Reshaping a minibinder against an HNH endonuclease

The starting design is a 63-residue minibinder with three helices, two of which lie against an HNH endonuclease from Gammaproteobacteria.

Target sequence: MAAPAPFFSHVDRVLADFAKKDKPTSADFAAIQALGVFYDKLDKYRIAANNMADSALKSEGHNSTRLARHMALAGDCRPSEKCDCHAIISGGHQKAIAARAIMAWLKFRIDDPHNGAWLPRDWEDRRHMPAHLQNAVPHKRIHHDQYFNWLGNRINWITITSADQLVFTLHFIRRSLQQGSVPPAVMPQTGRV

Starting binder: QIDSDMKELISLLKAIVKEEESTNDDDAKELLKYLFAALEEWIKDDDDDDDFEDFLKLLKKFR

Backbone model:
Amino acid sequence: MAAPAPFFSHVDRVLADFAKKDKPTSADFAAIQALGVFYDKLDKYRIAANNMADSALKSEGHNSTRLARHMALAGDCRPSEKCDCHAIISGGHQKAIAARAIMAWLKFRIDDPHNGAWLPRDWEDRRHMPAHLQNAVPHKRIHHDQYFNWLGNRINWITITSADQLVFTLHFIRRSLQQGSVPPAVMPQTGRV
Amino acid sequence: QIDSDMKELISLLKAIVKEEESTNDDDAKELLKYLFAALEEWIKDDDDDDDFEDFLKLLKKFR
Repeated sequence: MAAPAPFFSHVDRVLADFAKKDKPTSADFAAIQALGVFYDKLDKYRIAANNMADSALKSEGHNSTRLARHMALAGDCRPSEKCDCHAIISGGHQKAIAARAIMAWLKFRIDDPHNGAWLPRDWEDRRHMPAHLQNAVPHKRIHHDQYFNWLGNRINWITITSADQLVFTLHFIRRSLQQGSVPPAVMPQTGRV
Repeated sequence: QIDSDMKELISLLKAIVKEEESTNDDDAKELLKYLFAALEEWIKDDDDDDDFEDFLKLLKKFR
């Protein structure tokens, strides 16, 4: 059994705790209702992909506010005011077309939280992130050719043959960006800001 | 329509936070903190809603 996503595991714990209570409080019911709404909103977004043509999935515009909202529904809330929600596979860049085709083939929409990564906005914003993100690649420094080549080496028709493999690879890329564990050519080389 | 479910949940949670101020359940408080943070992401740019501003003040006191 694959390890559950944090959101699903969290919901399972809350439901189990609720089921043990003899007299649930108003707060208990509100928590269950809120988690149900979160799950339902994210699930409806994902399920709609099944009725979208490949061309619609490939061309769906990225919206950073929408991605941030979906990250929060998945249990990964904005960690600082000085961060951006980075789309690992870009919605608009020509060099991400092949990766978007793989997303479309597997019925993933561009603003699925699996495609998101919280990153500091620029070098000076790292100090405003929680400790595990203070070495992260700044968002402003990753939209260049070396990033897209690195992405394409990991997300292509040879490496990705299933939805589970896409999710695993997106999470690996997210972790690499958030730890600063990327090839030097991917992270900015200027050092000045 | 997308925001109406979230606004209703905010109103419900606001009333319940007042009721739960005397509770000692730390796990419930941490879950409520998450729920409020996620709801804030969805409605943080709704500057016309006085209930939202009161909600944010209550959330800060609860934390």

The binder's first helix lays Met6, Leu9, Leu12 and Ile16 along the target helix that runs from Ser26 to Lys41. Its second helix sets Leu31, Tyr34, Leu35 and Ala38 against a largely hydrophobic surface that includes the target's Val14, Ala31, Phe38 and Ala72. Farther along, the binder's Glu41 forms a salt bridge with the target's Arg78, and its Trp42 rests on the target's Lys41, Arg69 and Leu73.

Every structure and binding outcome here is a computed prediction, not a measurement. Each step alters the best design so far, called the template, and is compared with it.

Step 1. One would expect the L35R variant to bind far more weakly than the template. The binder's Leu35 sits in the middle of the second helix, against the target's Ala31, Ala34 and Phe38. With arginine there, the model cannot place the binder reliably, probably because this greasy patch offers nothing to offset a buried charge.

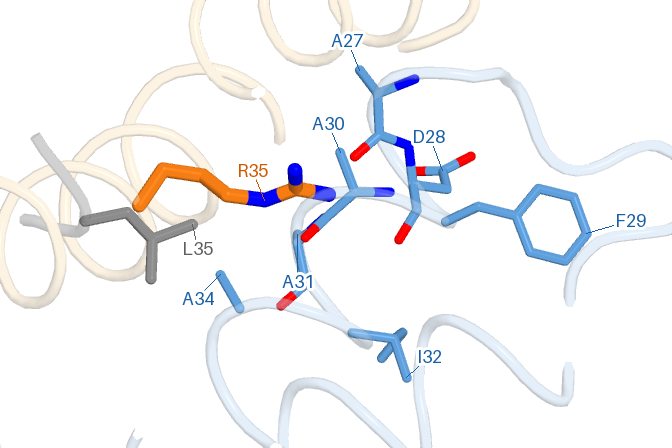
L35R laid onto the earlier design's pose near the target's Ala31 and Ala34, with the old side chain gray, the new one orange and target residues blue. These views use one predicted model apiece and draw its polar contacts as dashes; some don't hold up in repeat predictions, and the text doesn't count them.

Step 2. D27F against the template: the predicted advantage goes to the variant. Asp27, early in the binder's second helix, has no steady contact, whereas phenylalanine reaches the target's Val14, Asp17, Phe18, Lys21, Asp28 and Ile32. The ring likely helps by covering hydrophobic surface that the aspartate leaves unused, and it removes a negative charge near the target's acids. D27F joins the template.

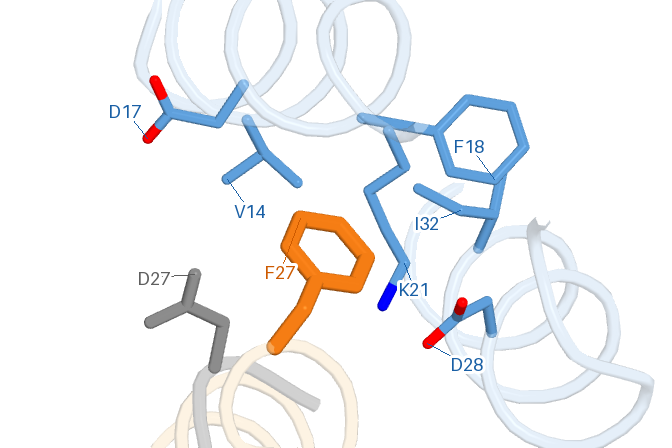
D27F, with the old binder laid onto the new pose, among the target's Val14, Asp17, Phe18, Lys21, Asp28 and Ile32.

Step 3. Applied to this binder, D25V is predicted to harm binding. Asp25, in the loop before the binder's second helix, makes a salt bridge with the target's Lys21 and a hydrogen bond with its Thr25. Valine can make neither and only grazes the surface. Those polar links seem to outweigh the aspartate's awkward closeness to the target's Asp28, and Asp25 stays.

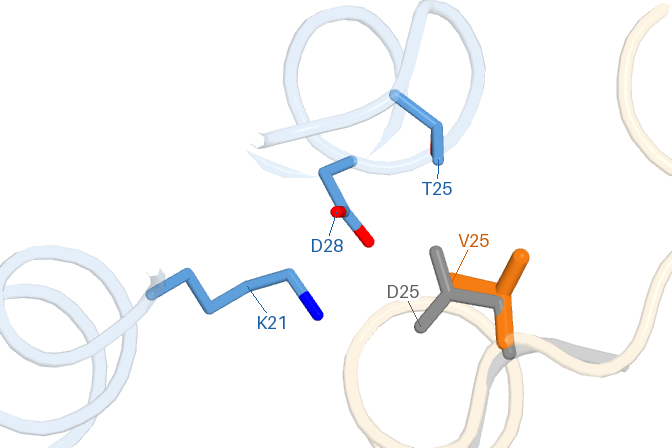
D25V beside the target's Lys21, Thr25 and Asp28.

Step 4. With A38P and K44S together, one would expect much weaker binding. The binder's Ala38 fits against the target's Phe38 and Ala72, while its Lys44 lies in a loop near the target's Arg78. The variant has no dependable modeled position. Proline is a natural suspect because it disrupts a helix's backbone hydrogen bonds, but this step cannot separate the two changes.

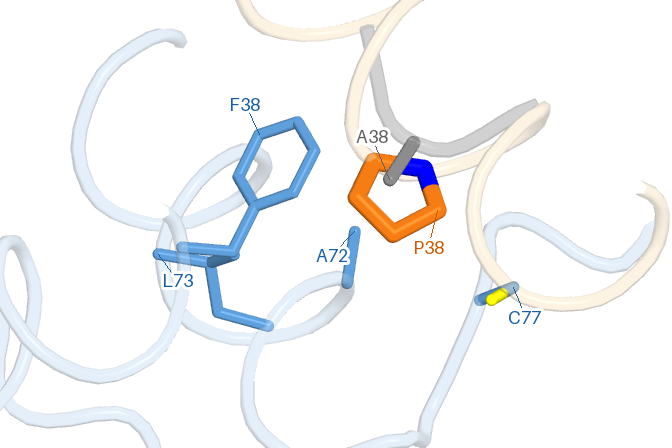
A38P near the target's Phe38, Ala72, Leu73 and Cys77.

Step 5. D5Y plus Y34D against the template: a large predicted advantage to the template. The binder's Asp5 has no steady contact, but its Tyr34 touches the target's His10, Phe38, Gly75 and Cys77 and hydrogen bonds to the backbone of Ala72, Leu73 and Gly75. No convincing complex emerges for the variant. Trading that ring for a short, charged side chain could explain it, though D5Y may contribute.

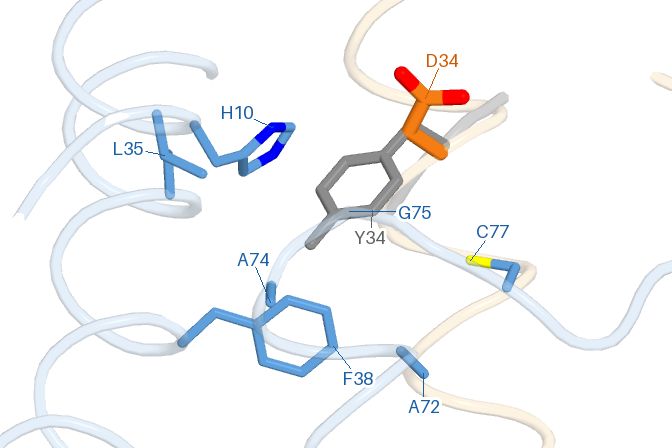
Y34D near the target's His10, Phe38, Ala72, Gly75 and Cys77.

Step 6. Applied together, L31R and L35M are predicted to be very damaging to binding. The binder's Leu31 lies on the target's Val14, Ala31 and Ile32, one helical turn from its own Leu35. The variant's placement is too uncertain to read contacts from. Methionine keeps position 35 hydrophobic, while arginine brings charge to a nonpolar surface and looks the likelier problem, although neither is tested alone.

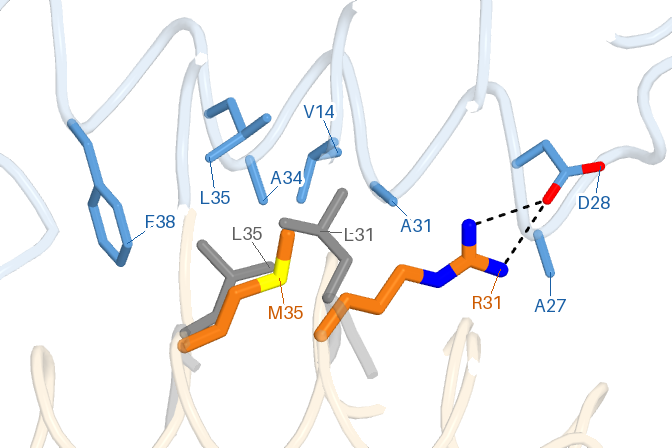
L31R and L35M near the target's Val14, Ala31, Ala34 and Phe38.

Step 7. One would expect the variant with D50E and D54V to bind far more tightly than the template. Both positions are in the binder's third helix, and neither has a steady target contact before or after. Elsewhere there are small shifts, such as the binder's Ile16 trading the target's Ala27 for Ala31, but the contacts do not explain so large a gain. Easing a very acidic stretch might steady the binder's fold, though that is a guess. Both changes enter the template.

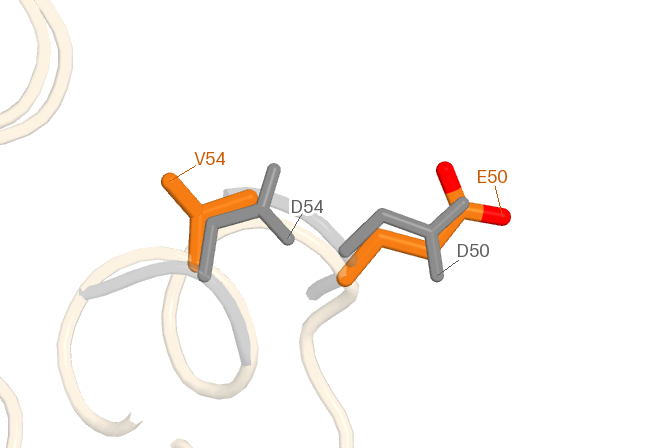
D50E and D54V, with no target residue close enough to be drawn.

Step 8. K44R against the template: the prediction strongly favors the template. The binder's Lys44 sits near the like charge of the target's Arg78. Arginine keeps that pairing, now touching Arg78, and adds a salt bridge to the target's Glu81. Meanwhile, the binder's Met6 loses the target's Phe38 and its Leu9 loses Val37. A new salt bridge evidently does not guarantee a better prediction for the whole interface.

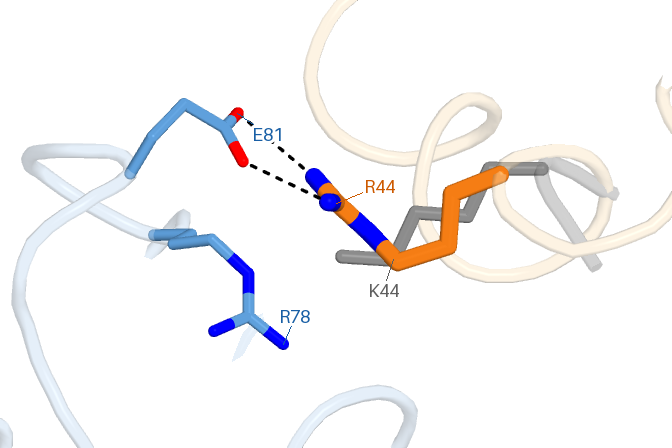
K44R beside the target's Arg78 and Glu81.

Step 9. In this binder, A37W is predicted to be highly detrimental to binding. Ala37, on the binder's second helix, touches the target's Cys77. Tryptophan keeps that contact and adds a hydrogen bond to the backbone of the target's Arg78, but the binder's Leu35 loses the target's Ala31 and its Met6 loses Phe38. Making room for the bulky ring may disturb the fit elsewhere.

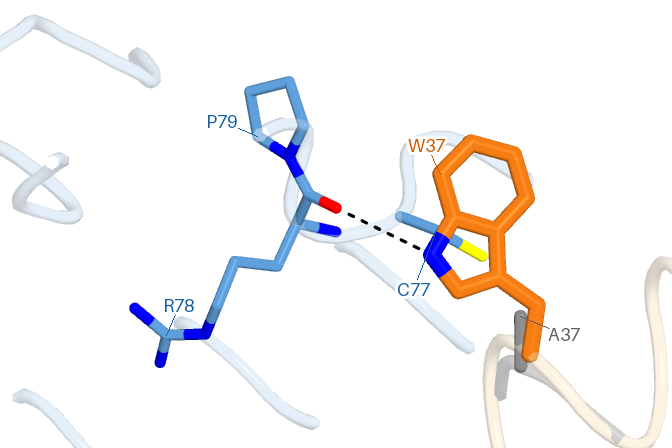
A37W against the target's Cys77, Arg78 and Pro79.

Step 10. One would expect K44I to weaken binding greatly. Isoleucine removes the like-charge pairing with the target's Arg78 and makes no steady contact of its own. Since keeping the charge with arginine also fares badly, repulsion alone cannot account for this position. Both variants lose the contact between the binder's Met6 and the target's Phe38, but why lysine is preferred remains unclear.

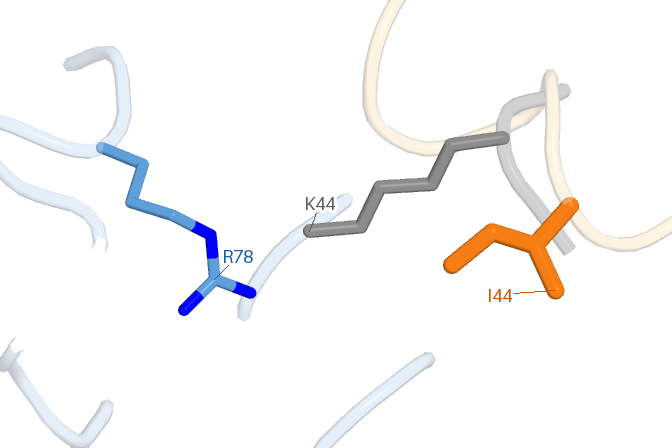
K44I near the target's Arg78.

Step 11. I16Y against the template: the template is predicted to bind far better. Ile16, late in the binder's first helix, nestles against the target's Ala30 and Ala31. Tyrosine merely brushes Ala30. This shallow alanine surface appears to suit a compact, branched side chain better than a long ring with a polar tip.

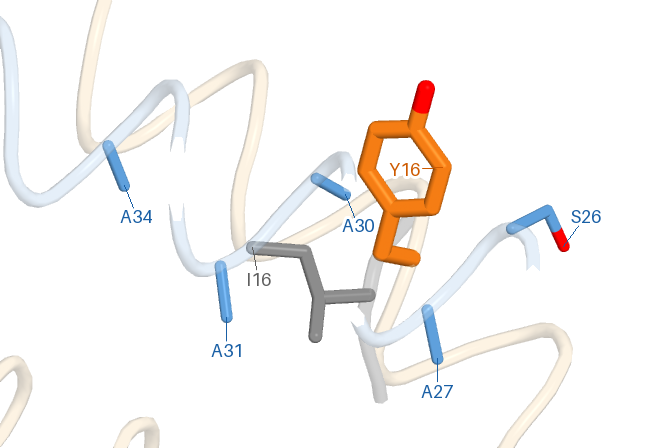
I16Y over the target's Ala27, Ala30 and Ala31.

Step 12. As a pair, W42E and D45T are predicted to hurt binding badly. The binder's Trp42 lies against the target's Lys41, Arg69 and Leu73 and hydrogen bonds with Arg69, while its Asp45 only skims the target's Thr65 and Arg69. The model finds no reliable way to seat the variant. Glutamate might seem suited to such basic neighbors, but it gives up tryptophan's broad surface. That is a plausible cause, though D45T is not ruled out.

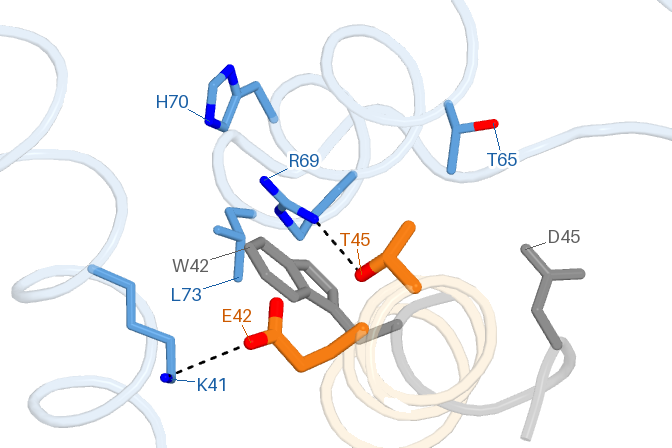
W42E and D45T near the target's Lys41, Thr65, Arg69 and Leu73.

Step 13. One would expect the L12G variant to hold the target far more weakly. Leu12, midway along the binder's first helix, covers the target's Gln33 and Ala34. Glycine has no side chain to do so, and the binder's nearby Ile16 also loses the target's Ala31. Lost packing and a floppier helix probably both matter.

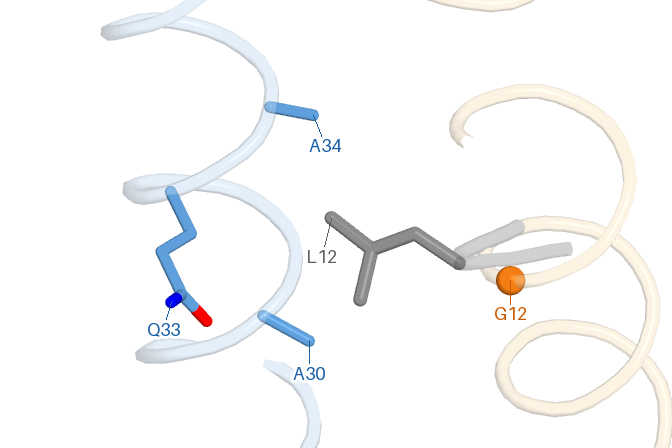
L12G opposite the target's Ala30, Gln33 and Ala34.

Step 14. Y34S against the template: the template leads by a wide predicted margin. In the template, the binder's Tyr34 contacts the target's His10, Leu35, Phe38, Gly75 and Cys77 and hydrogen bonds to the backbone of Ala72 and Leu73. Serine keeps a hydroxyl but only just reaches His10 and Cys77. This single change agrees with step 5, suggesting that the ring both fills the site and carries its hydroxyl to the target's backbone.

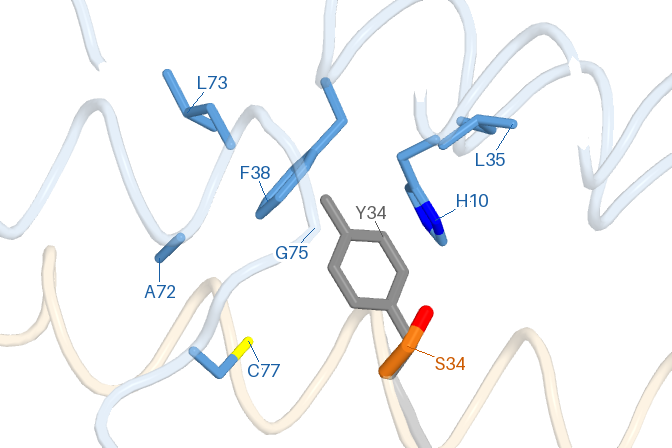
Y34S among the target's His10, Leu35, Phe38, Ala72, Leu73 and Cys77.

Step 15. Applied here, E41K is predicted to be very harmful to binding. The binder's Glu41 lies along the target's Ala68, Arg69 and Ala72 and forms a salt bridge with Arg78. With lysine, the modeled complex becomes unreliable. Reversing the charge between two target arginines most likely turns attraction into repulsion.

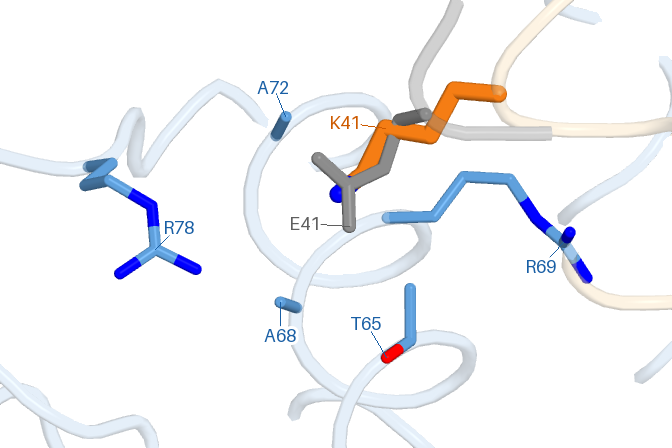
E41K near the target's Ala68, Arg69, Ala72 and Arg78.

Step 16. One would expect the L9V variant to bind more tightly than the template. Leu9, in the binder's first helix, touches the target's Ala34, Val37 and Phe38. Valine gives up Ala34 but keeps the others, and the binder's Asp5 and Glu8 now reach Val37 too. The shorter side chain may let this end of the helix settle closer. L9V joins the template.

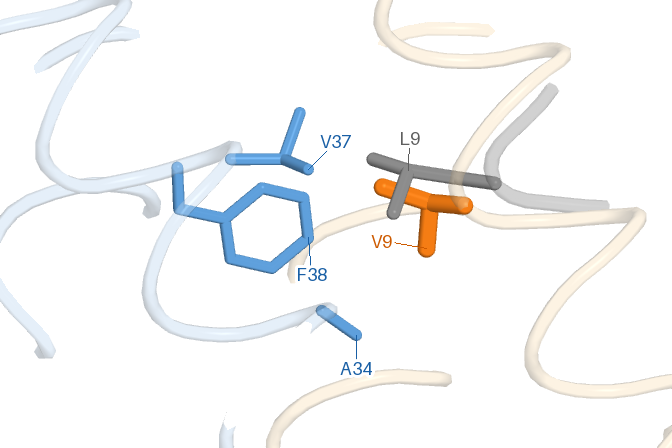
L9V beside the target's Ala34, Val37 and Phe38.

Step 17. A37G plus L58Y against the template: the predicted advantage goes to the template. Glycine reduces the binder's contact with the target's Cys77 to a graze, while position 58, in the third helix, has no steady contact with either side chain. Together with step 9, this hints that alanine is a good size at position 37, although L58Y could instead affect the binder's fold.

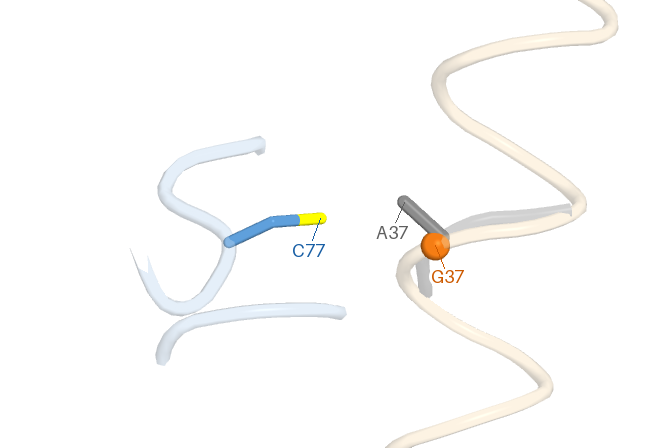
A37G next to the target's Cys77.

The best design overall is the template from step 16, carrying L9V, D27F, D50E and D54V. It is predicted to bind far better than the start, and its interface is modeled with confidence.

Final binder: QIDSDMKEVISLLKAIVKEEESTNDDFAKELLKYLFAALEEWIKDDDDDEDFEVFLKLLKKFR

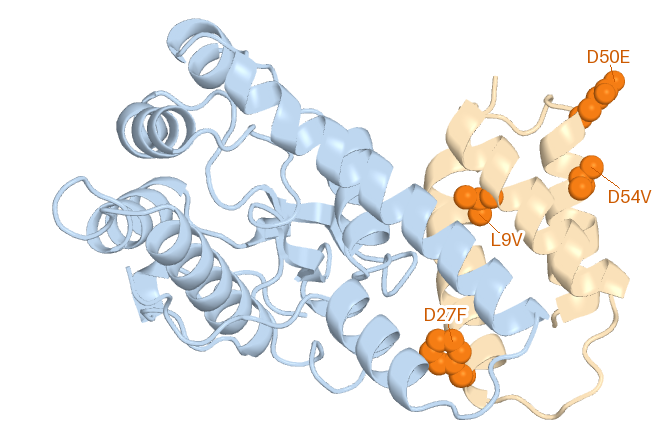
The final complex, with the target pale blue, the binder pale orange and side chains that differ from the start as orange spheres.

For this target, the predictions favor a hydrophobic face built from two helices. On the binder's first helix, that means valine at position 9, leucine at 12 and isoleucine at 16, following the target's surface from Ala27 to Phe38. On the second, it means phenylalanine at 27 against the target's Val14 and Phe18, leucine at 35, and tyrosine at 34 reaching the backbone of the target's Ala72 and Leu73. Leu31, Ala38 and Trp42 also look worth keeping in the binder, though they are only changed in pairs, and a small alanine suits position 37.

Around that face, the predictions favor binder acids opposite target bases: Asp25 toward Lys21, and Glu41 toward Arg78. They also prefer the binder's Lys44 and the pairing of Glu50 with Val54, for reasons the contacts leave open. They argue against charge on the hydrophobic face, large rings at 16 or 37, shrinking the side chains at 12 or 34, and a positive charge at 41.